# Fitting a helical minibinder to a carrier domain

The site on this carrier domain-containing protein from Actinomycetes posed a problem of mixed chemistry. Methionine, valine, leucine and phenylalanine formed an exposed greasy surface, with acidic and basic side chains close by. A binder had to cover the first while accommodating the second, because taking a polar group out of water costs energy.

Target sequence: MGADNKARIREFVLDNIAETELADSDDIFERGLVRSMFVMQLVVFVEQEFGVQVTGDDLQFDHFRSVDRVDELVARKLAAV

Starting minibinder, 79 residues: SMSKEELEDIRLLFRFMGDKYVAGLRKEENLSPEEIVEKFEGSAKGFAASMIEIYPDSREEILKVILDEYDKMVKEILQ

A model of the two together, with the target as the first chain:
Amino acid sequence: MGADNKARIREFVLDNIAETELADSDDIFERGLVRSMFVMQLVVFVEQEFGVQVTGDDLQFDHFRSVDRVDELVARKLAAV
Amino acid sequence: SMSKEELEDIRLLFRFMGDKYVAGLRKEENLSPEEIVEKFEGSAKGFAASMIEIYPDSREEILKVILDEYDKMVKEILQ
């Protein structure tokens, strides 16, 4: 179920920020919650946690700006496998 | 404006995403190095646009960092 995947993404993001609350639609970079380098950790997390490869058009910064955006990317990658 | 450390983070992220993007192109298509550079240029412009959107007060510094790294990566692709 897609809701379980989003919860795993949300938990990963929350584990890497000081705040205890975050809306799934919040831009984590514009809010200054993480440094831009965090995208590298998100790419690794997505690949390892969901068993997908982040390649080609997946590699756009904007796909990693929020829990919702990462969940959308994961859903697309899993549907294509 | 952005710190030197924050600008280095952008440079390293650009390199990471760009290297991964180019590697994917080489695996999936029979592209010449010049065709790869053309596609990489589009990807690089998208990355720069996103960084400037998030950090608008550091536009010039960000563009310099990205362009410098882009030029190095293009040379690597074309060699």

All structures and binding effects described here were computed, and would need confirmation by experiment.

Binder helix 1 ran from target R35 across M37, V39, M40 and V43 toward E47 and L59. Helix 2 covered target F61 and reached F29, E30, D62 and R65. Every substitution was made in the binder, and each variant was compared with the parent sequence, the best design up to that point.

## The helix faces and positions away from the interface

Given M17->L/E41->R/S43->Q, the variant was expected to surpass the starting sequence in binding. In helix 1, M17 had touched target V39, L59 and Q60; leucine kept only L59, which binder Y21 now also reached. In helix 2, Q43 newly grazed target L59 and Q60, while position 41 remained without a partner. A better fit around target L59 was plausible, but no single substitution could be credited. All three were carried forward.

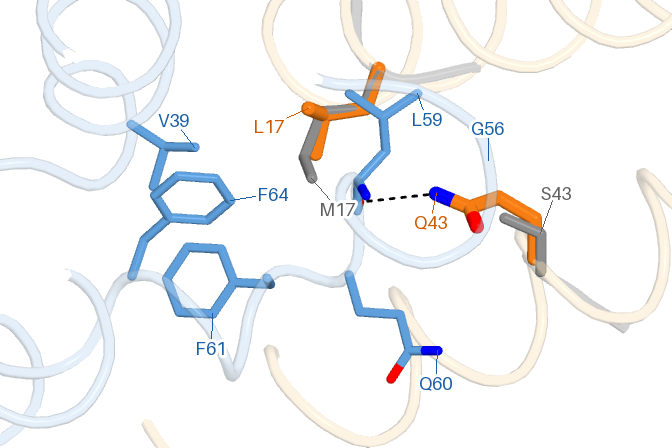
M17->L and S43->Q near target V39, L59, Q60 and F61, with old side chains gray, new ones orange and target residues blue. These views use one predicted model apiece and draw its polar contacts as dashes; a bond that most other predictions lack is treated as absent in the text.

With F16->Y, the binder was predicted to bind about as strongly as the parent sequence. Both rings lay against target M40 and V43, so the added hydroxyl apparently offered this nonpolar patch little. F16 stayed.

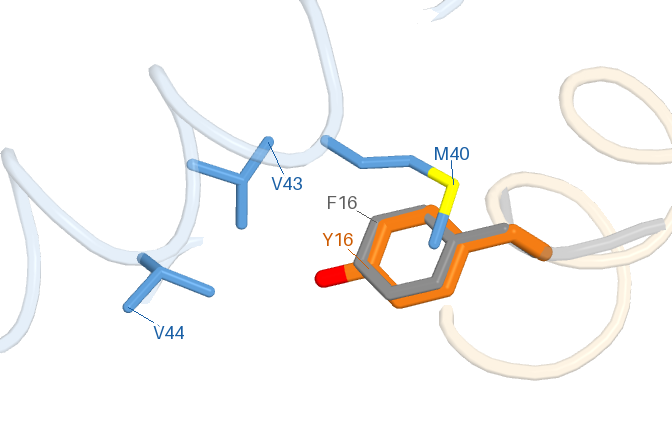
F16->Y beside target M40, V43 and V44.

For L12->M in helix 1, the computed affinity held steady. Flexible methionine met target M37 as branched leucine had, and this exchange of greasy side chains was not adopted.

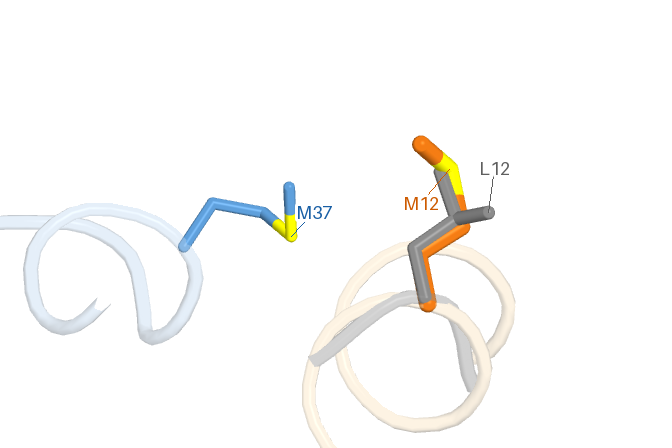
L12->M beside target M37.

In the D19->E variant, modelled recognition of the target was intact. Neither acid made a lasting contact from this helix 1 position, despite glutamate's longer reach, and D19 remained.

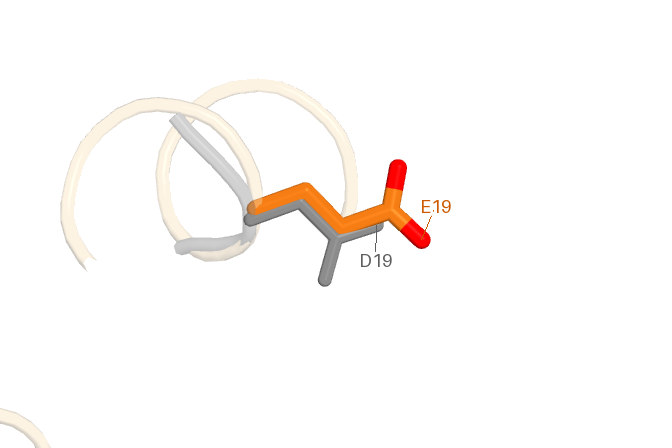
D19->E, with no target residue near enough to draw.

Given I52->V in helix 2, the variant was expected to roughly equal the parent sequence. Neither side chain engaged the target, so trimming a carbon removed no contact. Isoleucine was retained.

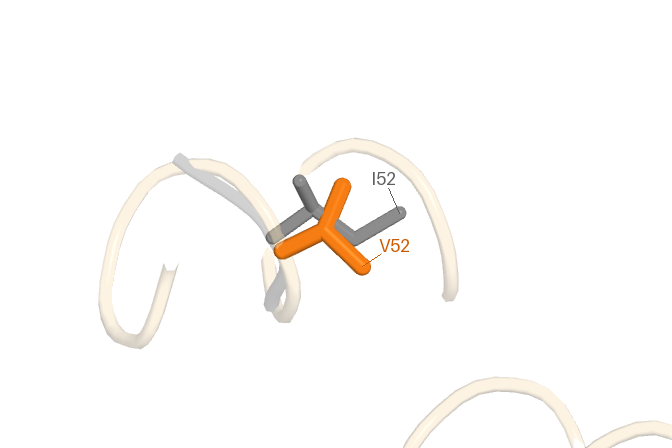
I52->V, with no target residue close enough to show.

## Helix 1 and the target surface around S36

With D9->L, the binder was predicted to bind far more weakly. Aspartate had formed a salt bridge with target R35 and rested against M37. The variant could not be placed reliably on the target, leaving its contacts unknown. Losing the charge pair was a likely cause, and D9 was kept.

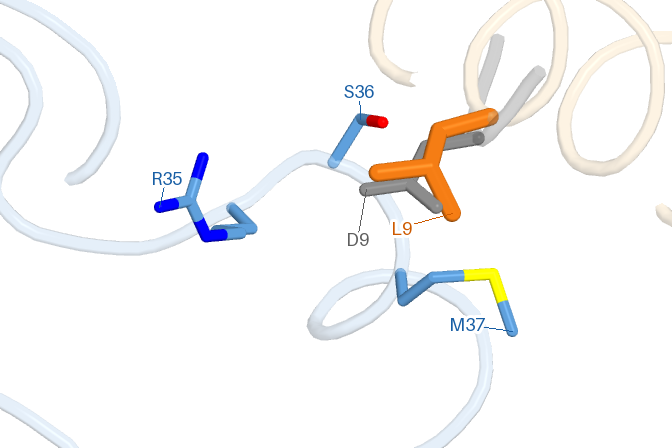
D9->L with target R35, S36 and M37.

For L13->N, the computed affinity declined. Leucine had made nonpolar contacts around target S36, V39 and F61. Asparagine kept V39 and hydrogen-bonded to the side chain and backbone of S36. Those bonds may not have repaid the cost of burying an amide in largely greasy surroundings, and the substitution was dropped.

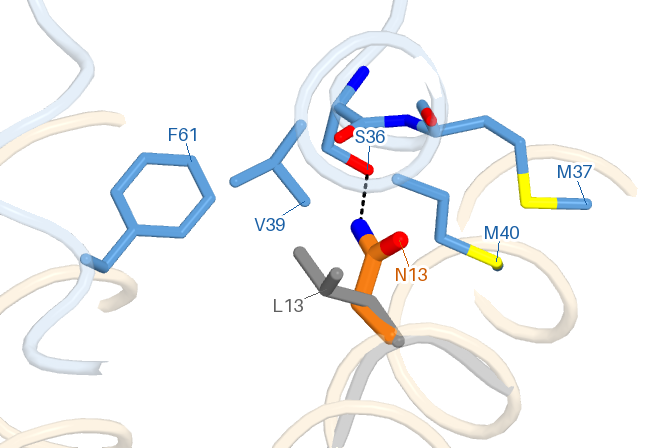
L13->N among target S36, M37, V39, M40 and F61.

## Helices 2 and 3 and the target's polar edge

In the G46->K variant, predicted recognition was better. Glycine had offered no contact from helix 2, whereas lysine lay against target Q60. Its long side chain probably extended the interface, and replacing glycine may also have steadied the helix. K46 joined the parent sequence.

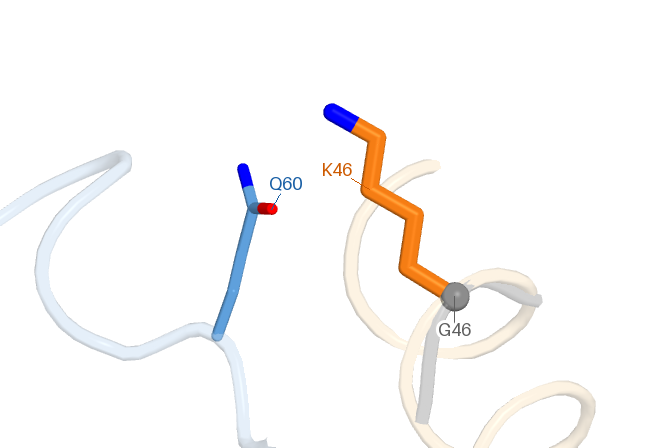
G46->K beside target Q60.

Given E60->D in binder helix 3, the variant was expected to bind much like the parent sequence. Neither the longer nor the shorter acid had a target partner, and E60 stayed.

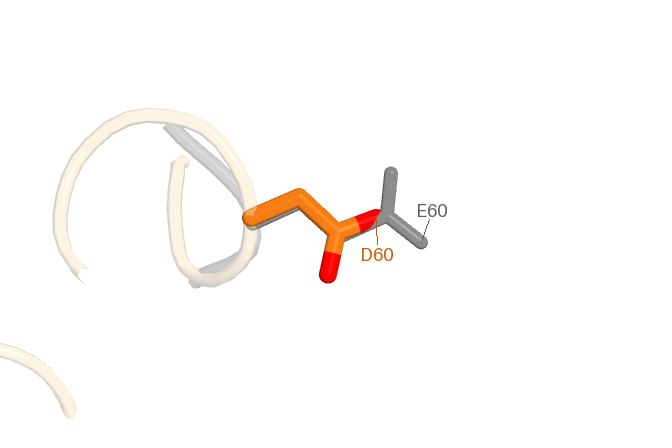
E60->D, with no target residue within drawing range.

With E53->Y in helix 2, the binder was predicted to bind more weakly. Glutamate had formed a salt bridge with target R65, although it sat near the like charge of target D62. Tyrosine leaned against R65 without pairing charges, and binder F47 lost its contact with target F61. The salt bridge seemed worth the nearby repulsion, and E53 remained.

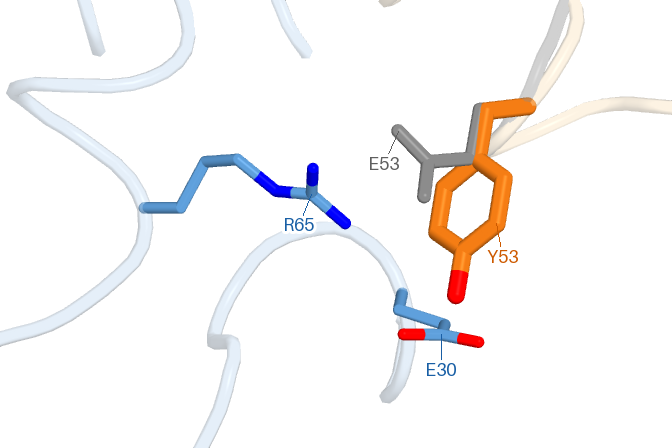
E53->Y near target E30 and R65.

For S50->K, one helical turn away, the computed affinity fell sharply. Serine had touched target F61 and hydrogen-bonded to D62. Lysine contacted both and formed a salt bridge with D62, but brought positive charge close to target R65. Binder K46 and F47 also lost their respective contacts with target Q60 and F61. Bulk and repulsion probably outweighed the new charge pair, and S50 was kept.

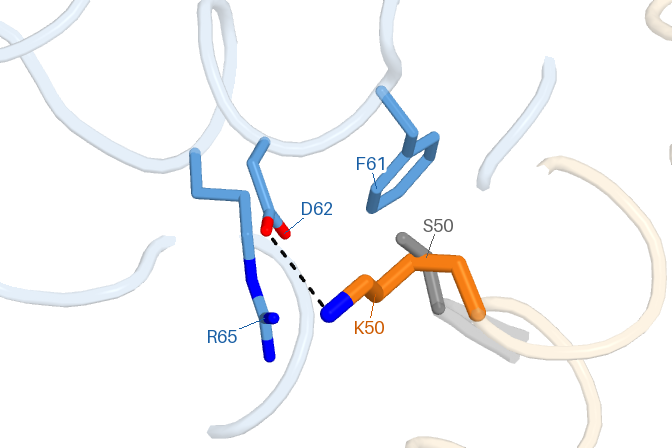
S50->K among target F61, D62 and R65.

## The nonpolar centre and the binder's loops

In the L13->A variant, modelled recognition improved. Leucine had pressed against target S36, V39, M40 and F61, whereas alanine only brushed S36, M37, V39 and M40. Its helix 1 neighbours gained, however: D9 settled against target R35, I10 made a backbone hydrogen bond to target S36, and L17 reached target V39. A small nonpolar side chain apparently let the helix sit closer. A13 entered the parent sequence.

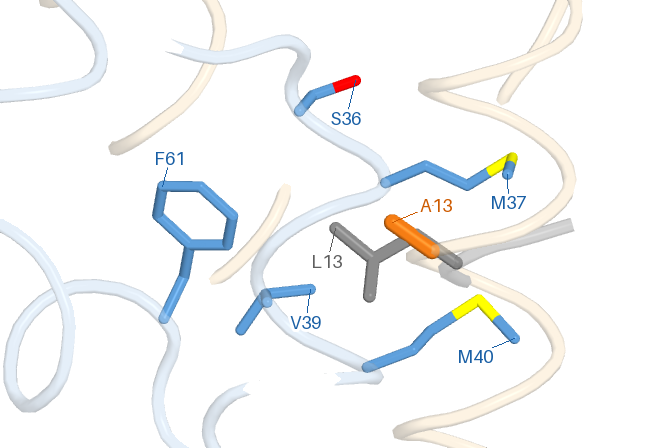
L13->A among target S36, M37, V39, M40 and F61.

Given Y21->G/I54->N/Y55->R, the variant was expected to fall far short of the parent sequence. Y21 had covered target G56 and L59, but glycine scarcely reached L59. I54 had nestled among target F29, E30, F61 and R65, while asparagine only hydrogen-bonded to R65. At loop position 55, arginine lost tyrosine's light touch on target F29 and S36.

Binder S50 gained a backbone hydrogen bond to target R65, but the bonds from binder I10 and Q43 to target S36 and L59, respectively, disappeared. Lost nonpolar coverage was a reasonable explanation, although the substitutions' effects could not be separated. None was kept.

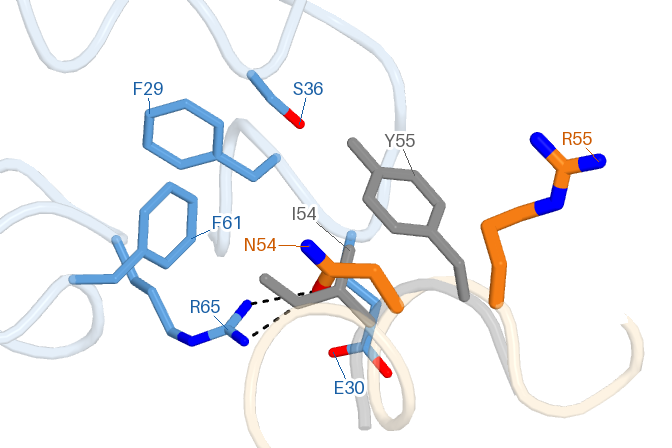
I54->N and Y55->R near target F29, E30, S36, F61 and R65.

With S32->T, the binder was predicted to bind about as strongly as before. This loop position had no persistent target contact with either small hydroxyl side chain, and serine stayed.

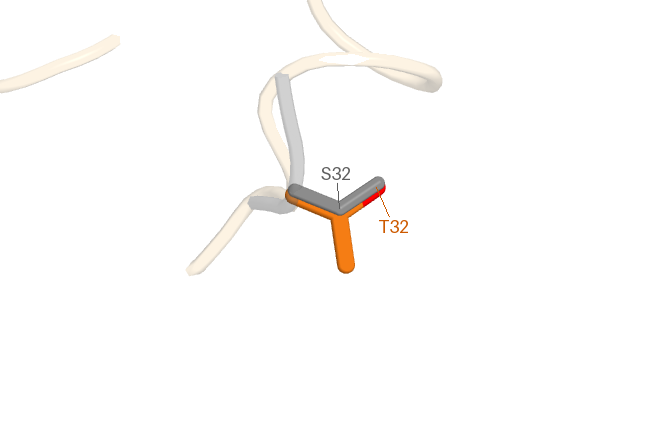
S32->T, with no target residue near enough to appear.

For A13->Y, the computed affinity dropped steeply. In place of alanine's light contacts, tyrosine pressed against target F29, M37, V39 and F61. Yet binder D9 lost its close fit against target R35, and binder I10 its hydrogen bond to target S36. The ring probably propped helix 1 away from the surface, and alanine was retained.

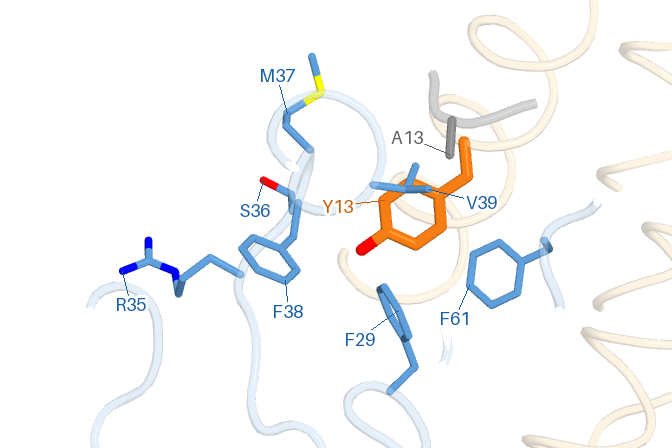
A13->Y among target F29, R35, S36, M37, V39 and F61.

In the Y55->Q variant, predicted recognition was essentially unchanged. Glutamine gave up the loop tyrosine's faint contacts with target F29 and S36, and the bond from binder I10 to target S36 also vanished. That bond therefore seemed dispensable by itself. Y55 remained.

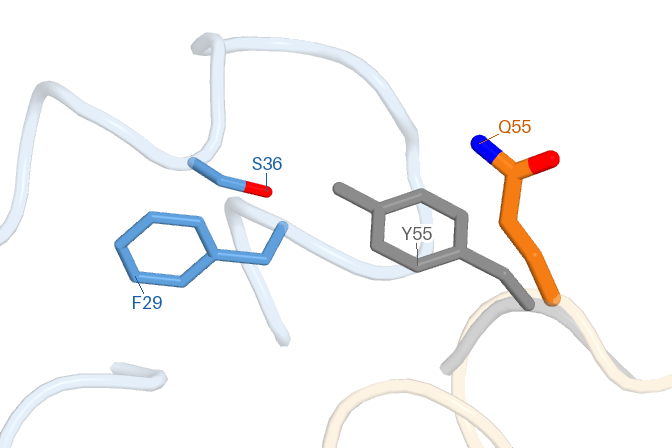
Y55->Q near target F29 and S36.

## The surface from target M37 to F61

Given R11->G/L12->G/K39->L, the variant was expected to roughly match the parent sequence. Binder positions 11 and 39, in helices 1 and 2, had no target partner before or after. G12 kept only a trace of leucine's contact with target M37, and binder I10 lost its bond to target S36. In possible compensation, binder A13 settled against target S36 and M37, and binder Y55 hydrogen-bonded to S36. The set was not adopted.

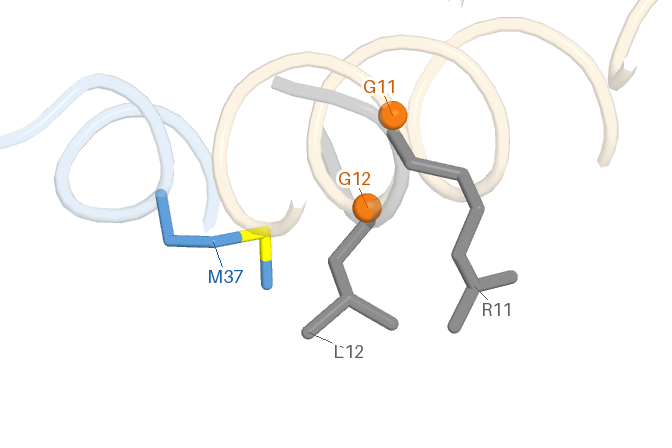
R11->G and L12->G near target M37.

With F16->M/K20->A/I54->P, the binder was predicted to bind far more weakly. F16 had covered target M40 and V43. K20 had stretched along target V43, V54 and L59 and paired with E47, while I54 had occupied the patch around target F29 and F61. No dependable arrangement of the new complex emerged. The lost ring, the lost salt bridge and proline's disruption of helix 2 could each have contributed, and all three substitutions were discarded.

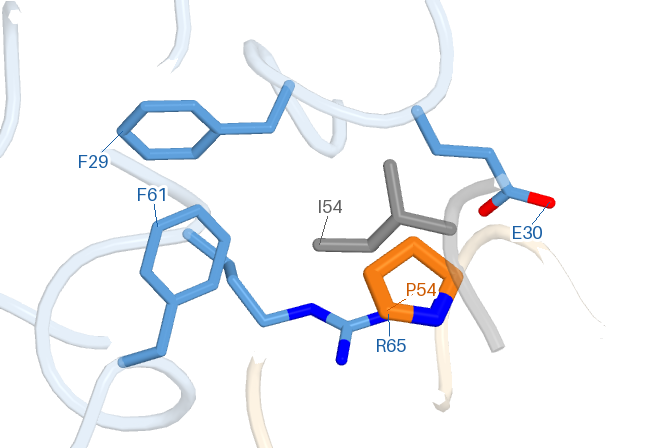
I54->P with target F29, E30, F61 and R65.

For L12->E, the computed affinity stayed about level. Glutamate met target M37 as leucine had, perhaps using its methylene groups while leaving its charge in water. The position appeared tolerant, and L12 stayed.

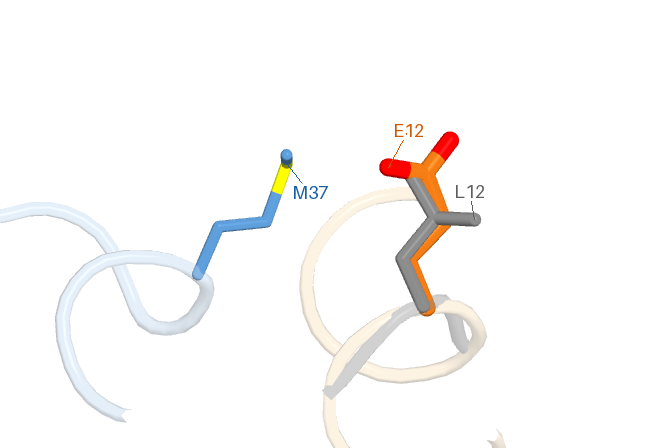
L12->E beside target M37.

## The whole interface

The best design carried L13->A/M17->L/E41->R/S43->Q/G46->K. It was predicted to bind far better than the starting sequence, and its interface was modelled with confidence.

Final sequence: SMSKEELEDIRLAFRFLGDKYVAGLRKEENLSPEEIVEKFRGQAKKFAASMIEIYPDSREEILKVILDEYDKMVKEILQ

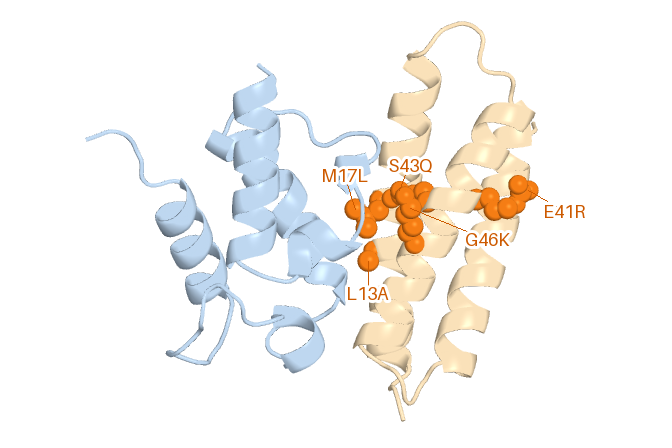
The final complex, with the target pale blue, the binder pale orange and side chains that differ from the start as orange spheres.

The predictions favored a nonpolar centre bordered by matched charges. In binder helix 1, an aromatic ring at 16 covered target M40 and V43, while L17 and Y21 gathered around target L59. In helix 2, hydrophobic F47, M51 and I54 surrounded target F61, with Q43 bonding to the backbone of target L59 and the long K46 reaching target Q60. Binder D9, K20 and E53 paired with target R35, E47 and R65, respectively. Single substitutions supported the acids at 9 and 53, whereas the evidence for binder positions 17, 20, 21, 43 and 54 came from contacts and combined changes.

Small side chains were favored at two binder positions: alanine at 13, and serine at 50, where it hydrogen-bonded to target D62. Position 12 tolerated varied chemistry, and conservative changes away from the interface made little difference. The predictions argued against removing the paired acids, placing an amide or a bulky ring at 13, or putting a long positive side chain at 50, even where the replacement made new contacts of its own.